The target was the antirestriction protein ArdR from Pseudomonadota.

Target sequence: MTQLIEALRATATRWRAGNQEHPGGVVLVWEGEVYGWKNELRDPESERPGTYAVDKAGVVFKAEGGDNYNGAKAWVAVDPDGR

Starting nanobody, numbered sequentially along the chain: QVQLQESGGGLVQAGGSLTLSCAVSGLTSSKYTIGWFRQAPGKEREFVAAIRLKEDDIYYTDSVKGRFTISRDNAKNTVFLQMNSLKPEDTAVYYCAAFQNKILFLALRTGEADYWGQGTQVTVSS

A model of the two together, with the target as the first chain:
Amino acid sequence: MTQLIEALRATATRWRAGNQEHPGGVVLVWEGEVYGWKNELRDPESERPGTYAVDKAGVVFKAEGGDNYNGAKAWVAVDPDGR
Amino acid sequence: QVQLQESGGGLVQAGGSLTLSCAVSGLTSSKYTIGWFRQAPGKEREFVAAIRLKEDDIYYTDSVKGRFTISRDNAKNTVFLQMNSLKPEDTAVYYCAAFQNKILFLALRTGEADYWGQGTQVTVSS
């Protein structure tokens, strides 16, 4: 869990460094690759369950619930300490 | 009825730049995502970049990161694709597409758009 969170943070930080016209918001990551950005944490139903979102402060959210046809039901914060 | 009209294609030398425009009309809500796709001769249509019209959420394919920028006119329903550092492998017909899908992750990867433009040719010479 901790290594995954650190990898997601590093990936998001690299993306933000190259995309400074999109400050704040959340960086969207699937299987370790950035595929998009949202101006705020919104619309879990537009994303597949298991998608990660990383905010500017490095907080990681996971799209949980739902299915691949209806999208996710919620963004849920991932506890860096193993919660 | 949503309508999409591309413009700005043409012939350009490698290393050059081009700006494509997509004029969008007929939207019934603000919940559309507008994307650019391209199709090179003998290849399948592939995703390039997309922007959500209300929130300016953005999406890019890996091969164009750092070279292409998607944007839109604040007051008008026009979406732009700024293409810099063009390469011969960027040669393709570029299509504008509109998505009302709830699952943008899947729609962008599969190219299953609700509406398509007619396409504009981009040719990059070496």

All structures and outcomes here are computed predictions, not laboratory measurements.

## Variant 1

The replacements K102Y and L104F, both in CDR3, appeared to hurt predicted binding. Binder K102 had only grazed target S46, whereas L104 had packed against it and shared a backbone hydrogen bond with it. The variant could not be placed reliably, leaving the cause unresolved.

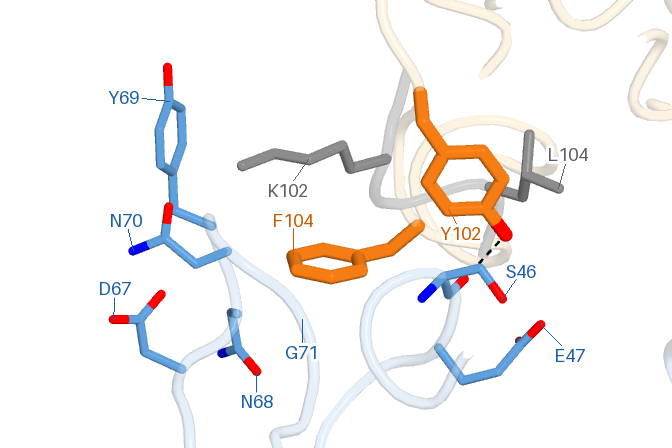
K102Y and L104F near target S46, E47 and Y69, with old side chains gray, new ones orange and target residues blue. Throughout, dashed lines are the polar contacts of just the one model drawn; the description keeps to bonds found in a majority of the models.

## Variant 2

With R52S in CDR2 and L104S in CDR3, the predicted grip was about as tight as before, and the starting design was retained. Serine 52 gave up a salt bridge to target D43, while serine 104 made only glancing contacts. Removing a positive charge near target K38 and R42 may have offset these losses.

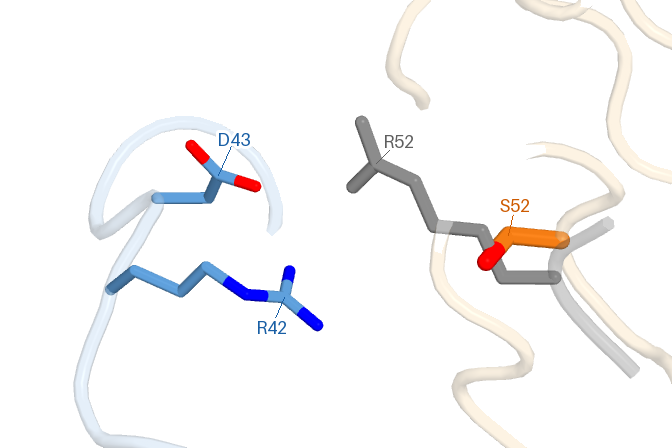
R52S beside target R42 and D43.

## Variant 3

For I58M in CDR2 with L104Q, predicted binding got worse. Binder I58 had rested against target W15, H22 and W37, pairing its backbone with W37. Flexible methionine may suit this aromatic patch less than a branched residue, but no reliable pose emerged to support that inference.

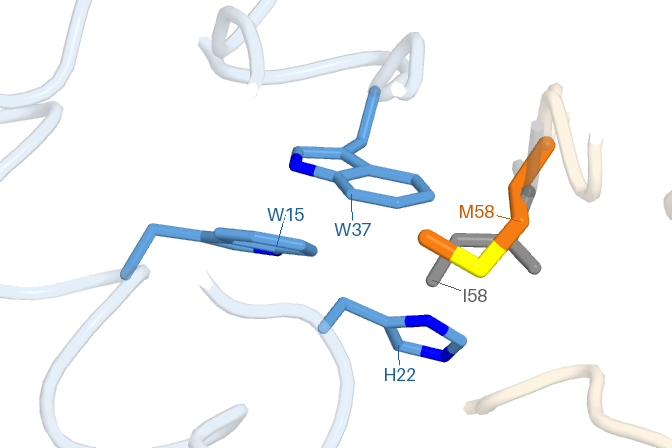
I58M beside target W15, H22 and W37.

## Variant 4

The variant carrying D57S in CDR2 and L106V in CDR3 was predicted to perform worse than the running best. Its placement was uncertain. Binder D57 had formed salt bridges with target K38 and R42, which neutral serine cannot do, whereas L106 had merely brushed target N68. The lost charge was therefore a plausible cause.

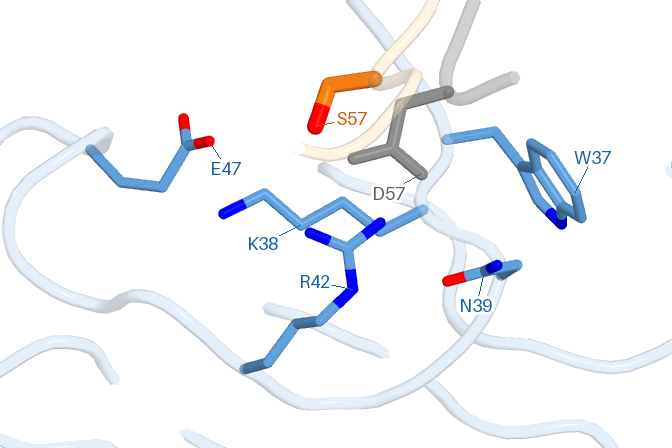
D57S beside target K38, N39 and R42.

## Variant 5

Our model estimated that Y59L in CDR2 with L104M diminished binding. Binder Y59 had lain against target L28, Y35 and G36, and leucine may have covered this strand surface less well than a flat ring. No dependable pose was obtained.

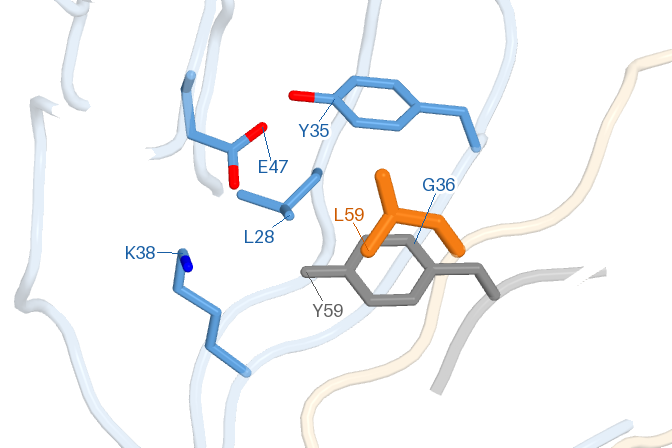
Y59L beside target L28, Y35 and G36.

## Variant 6

The pair I58V and I103R appeared to help predicted binding greatly, and became the running best. Valine 58 kept the contacts with target H22 and W37 but lost W15. In CDR3, I103 had packed against target Y69, N70 and G71, whereas arginine only grazed S46. Elsewhere, binder K65 gained a salt bridge to target E33, and L104 reached target E47. The gain may thus have been indirect, and neither replacement could be credited alone.

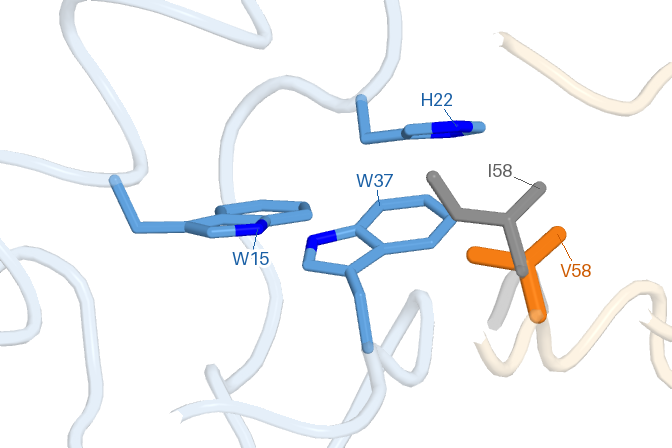
I58V beside target W15, H22 and W37.

## Variant 7

With Y59R and L104F, the predicted grip was far looser, and no reliable pose was found. In the running best, Y59 had packed on target Y35 and hydrogen-bonded to E47, while L104 had nestled among target S46, E47, N68, Y69 and G71. Either fit could have been disrupted.

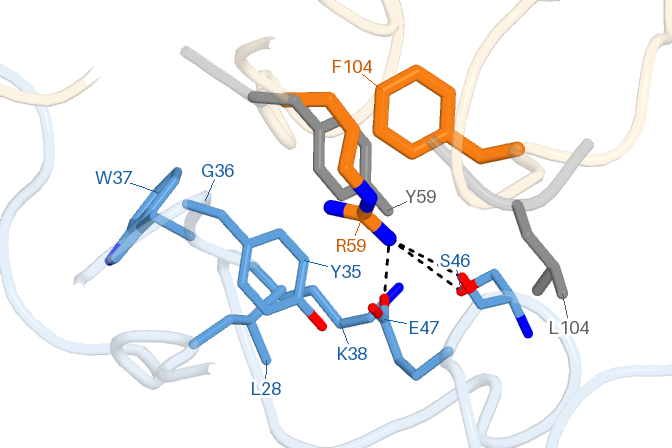
Y59R and L104F near target Y35, K38, S46 and E47.

## Variant 8

For E55D in CDR2 with L104I, predicted binding became much worse. The shorter aspartate still packed on target R42, gained a salt bridge to it, and shifted its backbone hydrogen bond from R42 to N39. Isoleucine 104 held none of leucine's contacts, a loss that may have outweighed the new ion pair.

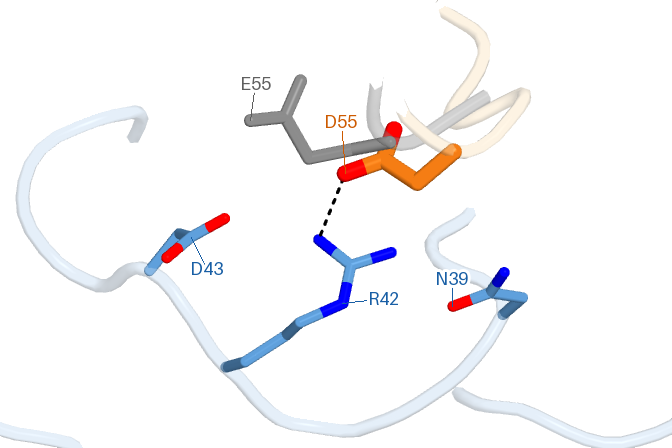
E55D beside target N39, R42 and D43.

## Variant 9

The R52K and L104T variant was predicted to bind less well than the running best. Lysine kept arginine's hydrogen bond to target S46 but lost the salt bridge to D43, while remaining near positive K38. Threonine 104 traded leucine's broad packing for a slight touch on target S46. Either loss could have contributed.

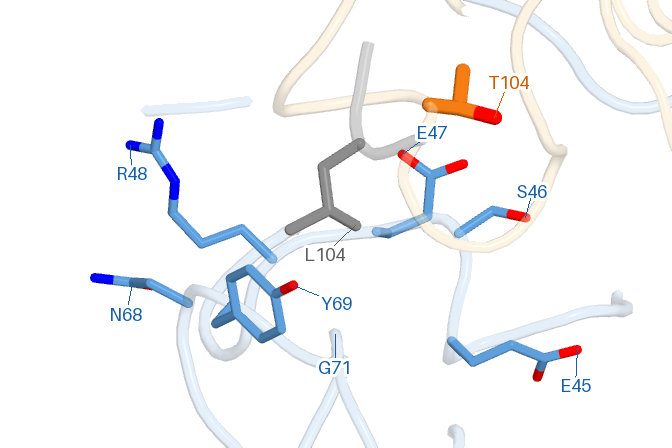
L104T near target S46, E47, N68 and Y69.

## Variant 10

Our model estimated that F105L and L106H, both in CDR3, boosted binding, and they were carried forward. Leucine 105 packed against target S46 and E47, where phenylalanine had only skimmed S46. Histidine 106 made no lasting contact, replacing a marginal one with target R48. The pose also shifted, adding hydrogen bonds from binder D57 to the target N39 backbone and from binder Y59 to target K38, so the benefit may have come from reseating the interface.

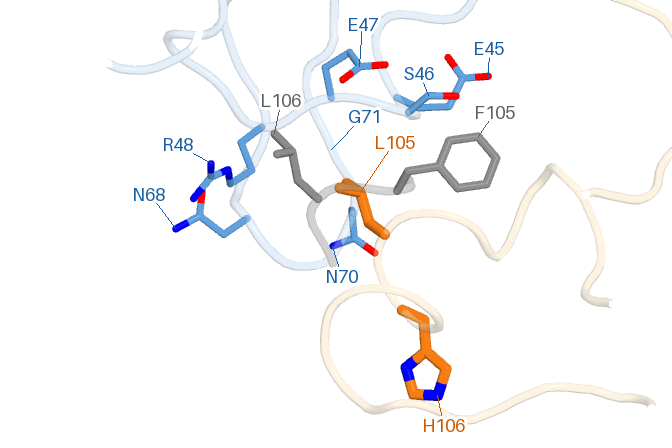
F105L and L106H near target S46, E47 and R48, with the old binder laid onto the new pose.

## Variant 11

The replacements D56G in CDR2 and L105W appeared to help predicted binding, giving a new running best. Position 56 stayed at the fringe of target H22 and W37. Tryptophan 105 exchanged leucine's packing for contacts with target R48 and N68, and paired its backbone with S46. An indole ring suits the flat ends of arginine and asparagine, although glycine's flexibility may also have helped.

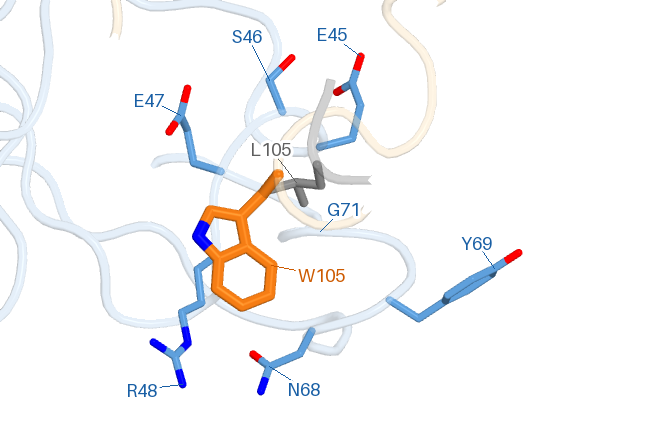
L105W near target S46, R48 and N68.

## Variant 12

With E55M and R103S, the predicted grip was much looser. Methionine still packed on target R42, but without a complementary charge. Serine kept R103's contact with target Y69 and swapped its hydrogen bond to N70 for one to the N68 backbone. Binder R52 and W105 both lost hydrogen bonds to target S46, suggesting a wider disturbance.

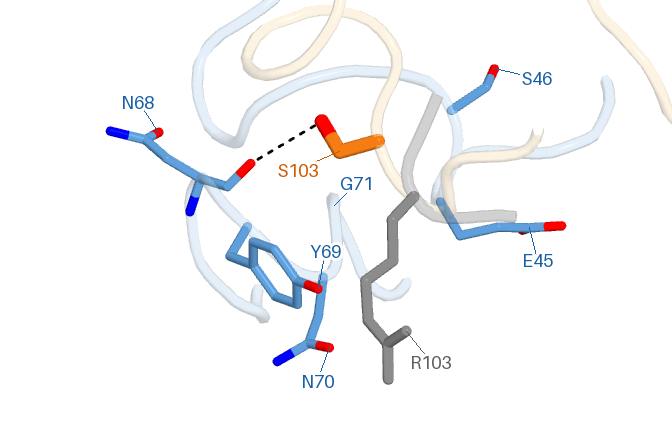
R103S near target N68, Y69 and N70.

## Variant 13

For R103F with L104F, predicted binding fell sharply. Phenylalanine 103 packed widely, including against target S46, E47 and Y69, but lost the hydrogen bond to N70. Position 104 loosened from target S46, and binder W105 lost its bond to S46 and its packing on N68. The added rings may have displaced better contacts.

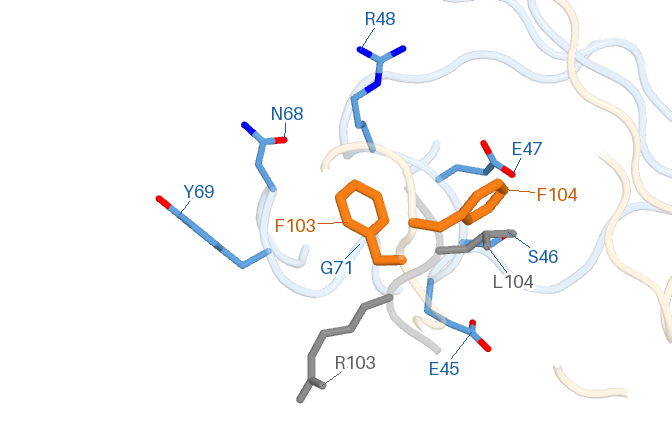
R103F and L104F near target S46, E47, N68 and Y69.

## Variant 14

The D57Y and Y59W variant was predicted to perform far worse than the running best. Tyrosine 57 hydrogen-bonded to target R42 and D43 but gave up the salt bridges to K38 and R42. Tryptophan 59 kept contact with target Y35 and E47 while losing L28 and K38. Larger rings apparently could not substitute for the carboxylate and hydroxyl around that lysine.

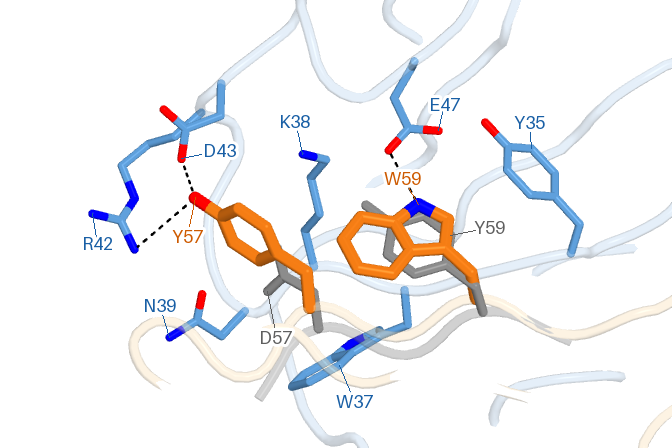
D57Y and Y59W near target Y35, K38, R42 and E47.

## Variant 15

Our model estimated that W105S with H106M greatly diminished binding. Serine kept the backbone pairing with target S46 and added hydrogen bonds to S46 and E47, but lost tryptophan's packing on R48 and N68. Position 106 moved from target Y69 to W30, Y35 and R48. The new contacts seemingly did not make up for the two lost rings.

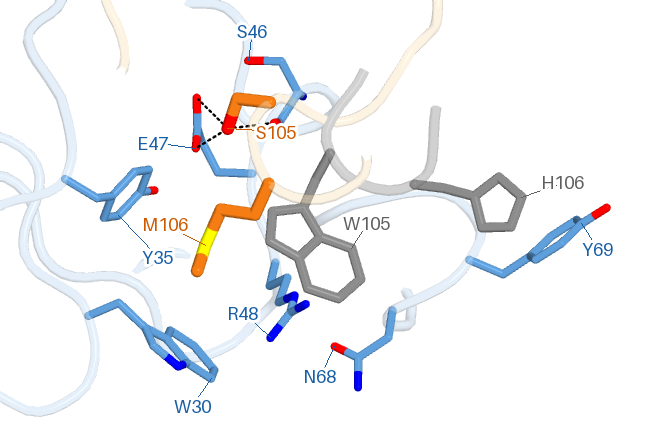
W105S and H106M near target W30, S46, R48 and Y69.

## Variant 16

The replacements Y59M and N101L, the latter in CDR3, appeared to hurt predicted binding severely. Methionine retained only the contact with target Y35, losing L28 and the hydrogen bonds to K38 and E47. Position 101 went from grazing target S46 to placing a nonpolar leucine against charged D43. Binder D57 also lost its salt bridge to target K38, so a weakened polar network was a likely factor.

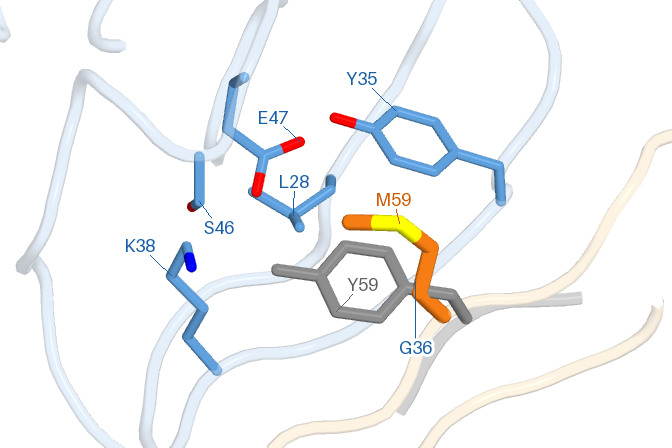
Y59M near target L28, Y35, K38 and E47.

## Variant 17

With E55W and W105Y, the predicted grip was far looser. Binder E55 had lain against target R42, and W105 against R48 and N68. Added bulk at the first site or a smaller ring at the second may have mattered, but the pose was too uncertain to tell.

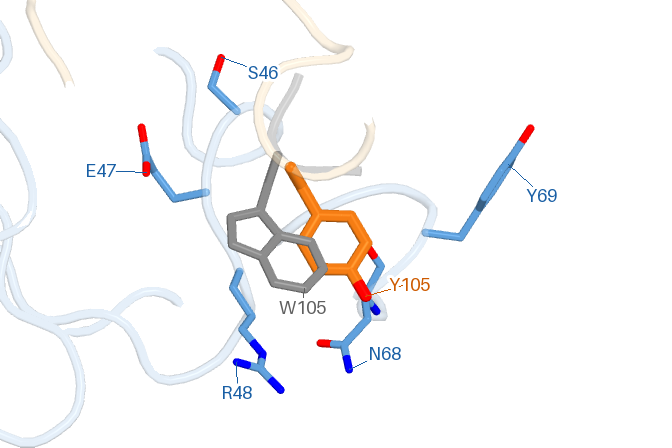
W105Y near target S46, R48 and N68, with the variant laid onto the earlier design's pose.

## Variant 18

For D57Y with R103H, predicted binding got much worse. Tyrosine again exchanged the salt bridges to target K38 and R42 for packing and hydrogen bonds. Histidine 103 kept neither of arginine's contacts with target Y69 and N70, perhaps for lack of reach.

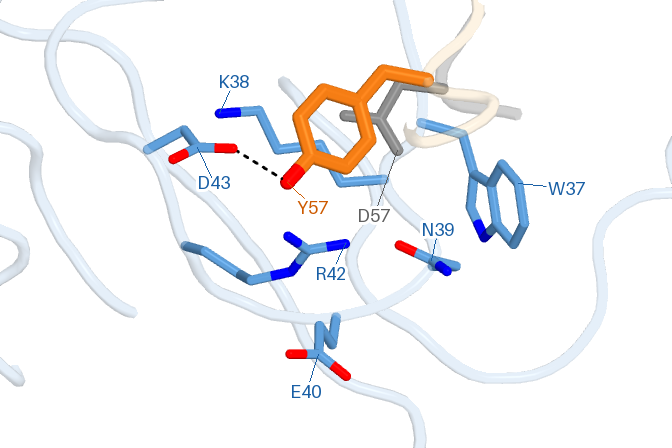
D57Y beside target K38, R42 and D43.

## Variant 19

The R52P and R103I variant was predicted to perform far worse than the running best and had no credible pose. Proline could not reproduce R52's bonds to target D43 and S46 and may have strained CDR2. Isoleucine could not supply the side-chain hydrogen bond from position 103 to target N70.

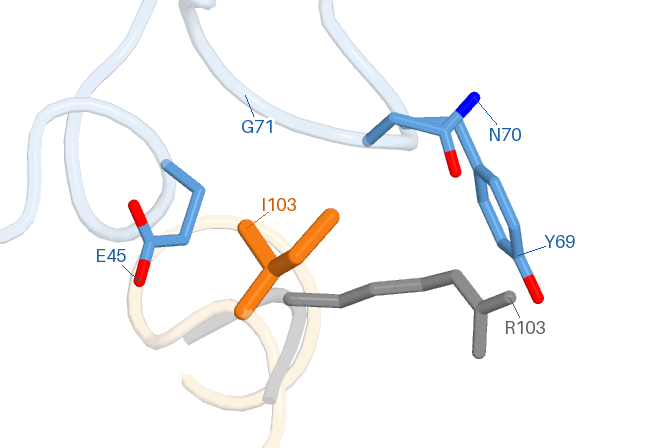
R103I near target Y69 and N70, with the variant laid onto the earlier design's pose.

## Final design

The best design overall was variant 11, which differed from the start by D56G, I58V, I103R, F105W and L106H. It was predicted to bind far better, with a confidently modelled interface.

Final sequence: QVQLQESGGGLVQAGGSLTLSCAVSGLTSSKYTIGWFRQAPGKEREFVAAIRLKEGDVYYTDSVKGRFTISRDNAKNTVFLQMNSLKPEDTAVYYCAAFQNKRLWHALRTGEADYWGQGTQVTVSS

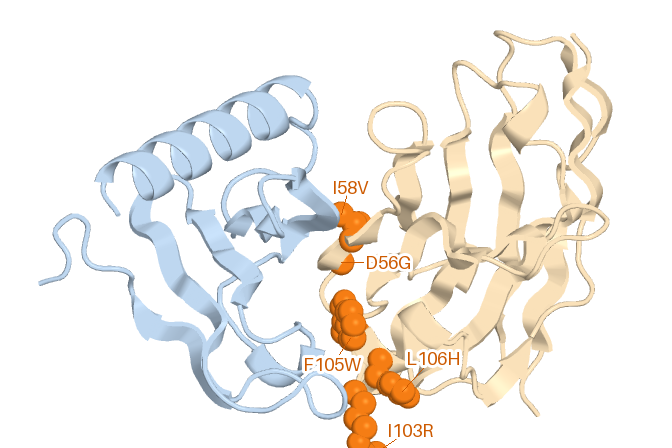
The final complex, with the target pale blue, the binder pale orange and side chains that differ from the start as orange spheres.

Because replacements came in pairs, preferences at single positions remained inferences. In CDR2, the predictions favored aspartate at 57 against target K38 and R42, valine at 58 against H22 and W37, and tyrosine at 59 to pack on L28 and Y35 while hydrogen-bonding to K38 and E47. The backbones of binder V58 and Y60 paired with target W37 and Y35. Glutamate at 55 lay against target R42, and arginine at 52 bridged to D43, although an early variant with serine there fared about equally.

In CDR3, the predictions favored a long, polar arginine at 103 near target Y69 and N70, leucine at 104 against S46, and tryptophan at 105 against R48 and N68, with histidine at 106 beside Y69. They disfavored variants that removed the charge at 57, replaced Y59, placed phenylalanine at 104 or shrank W105. Extra packing or hydrogen bonds brought no predicted benefit when they came at the expense of these interactions.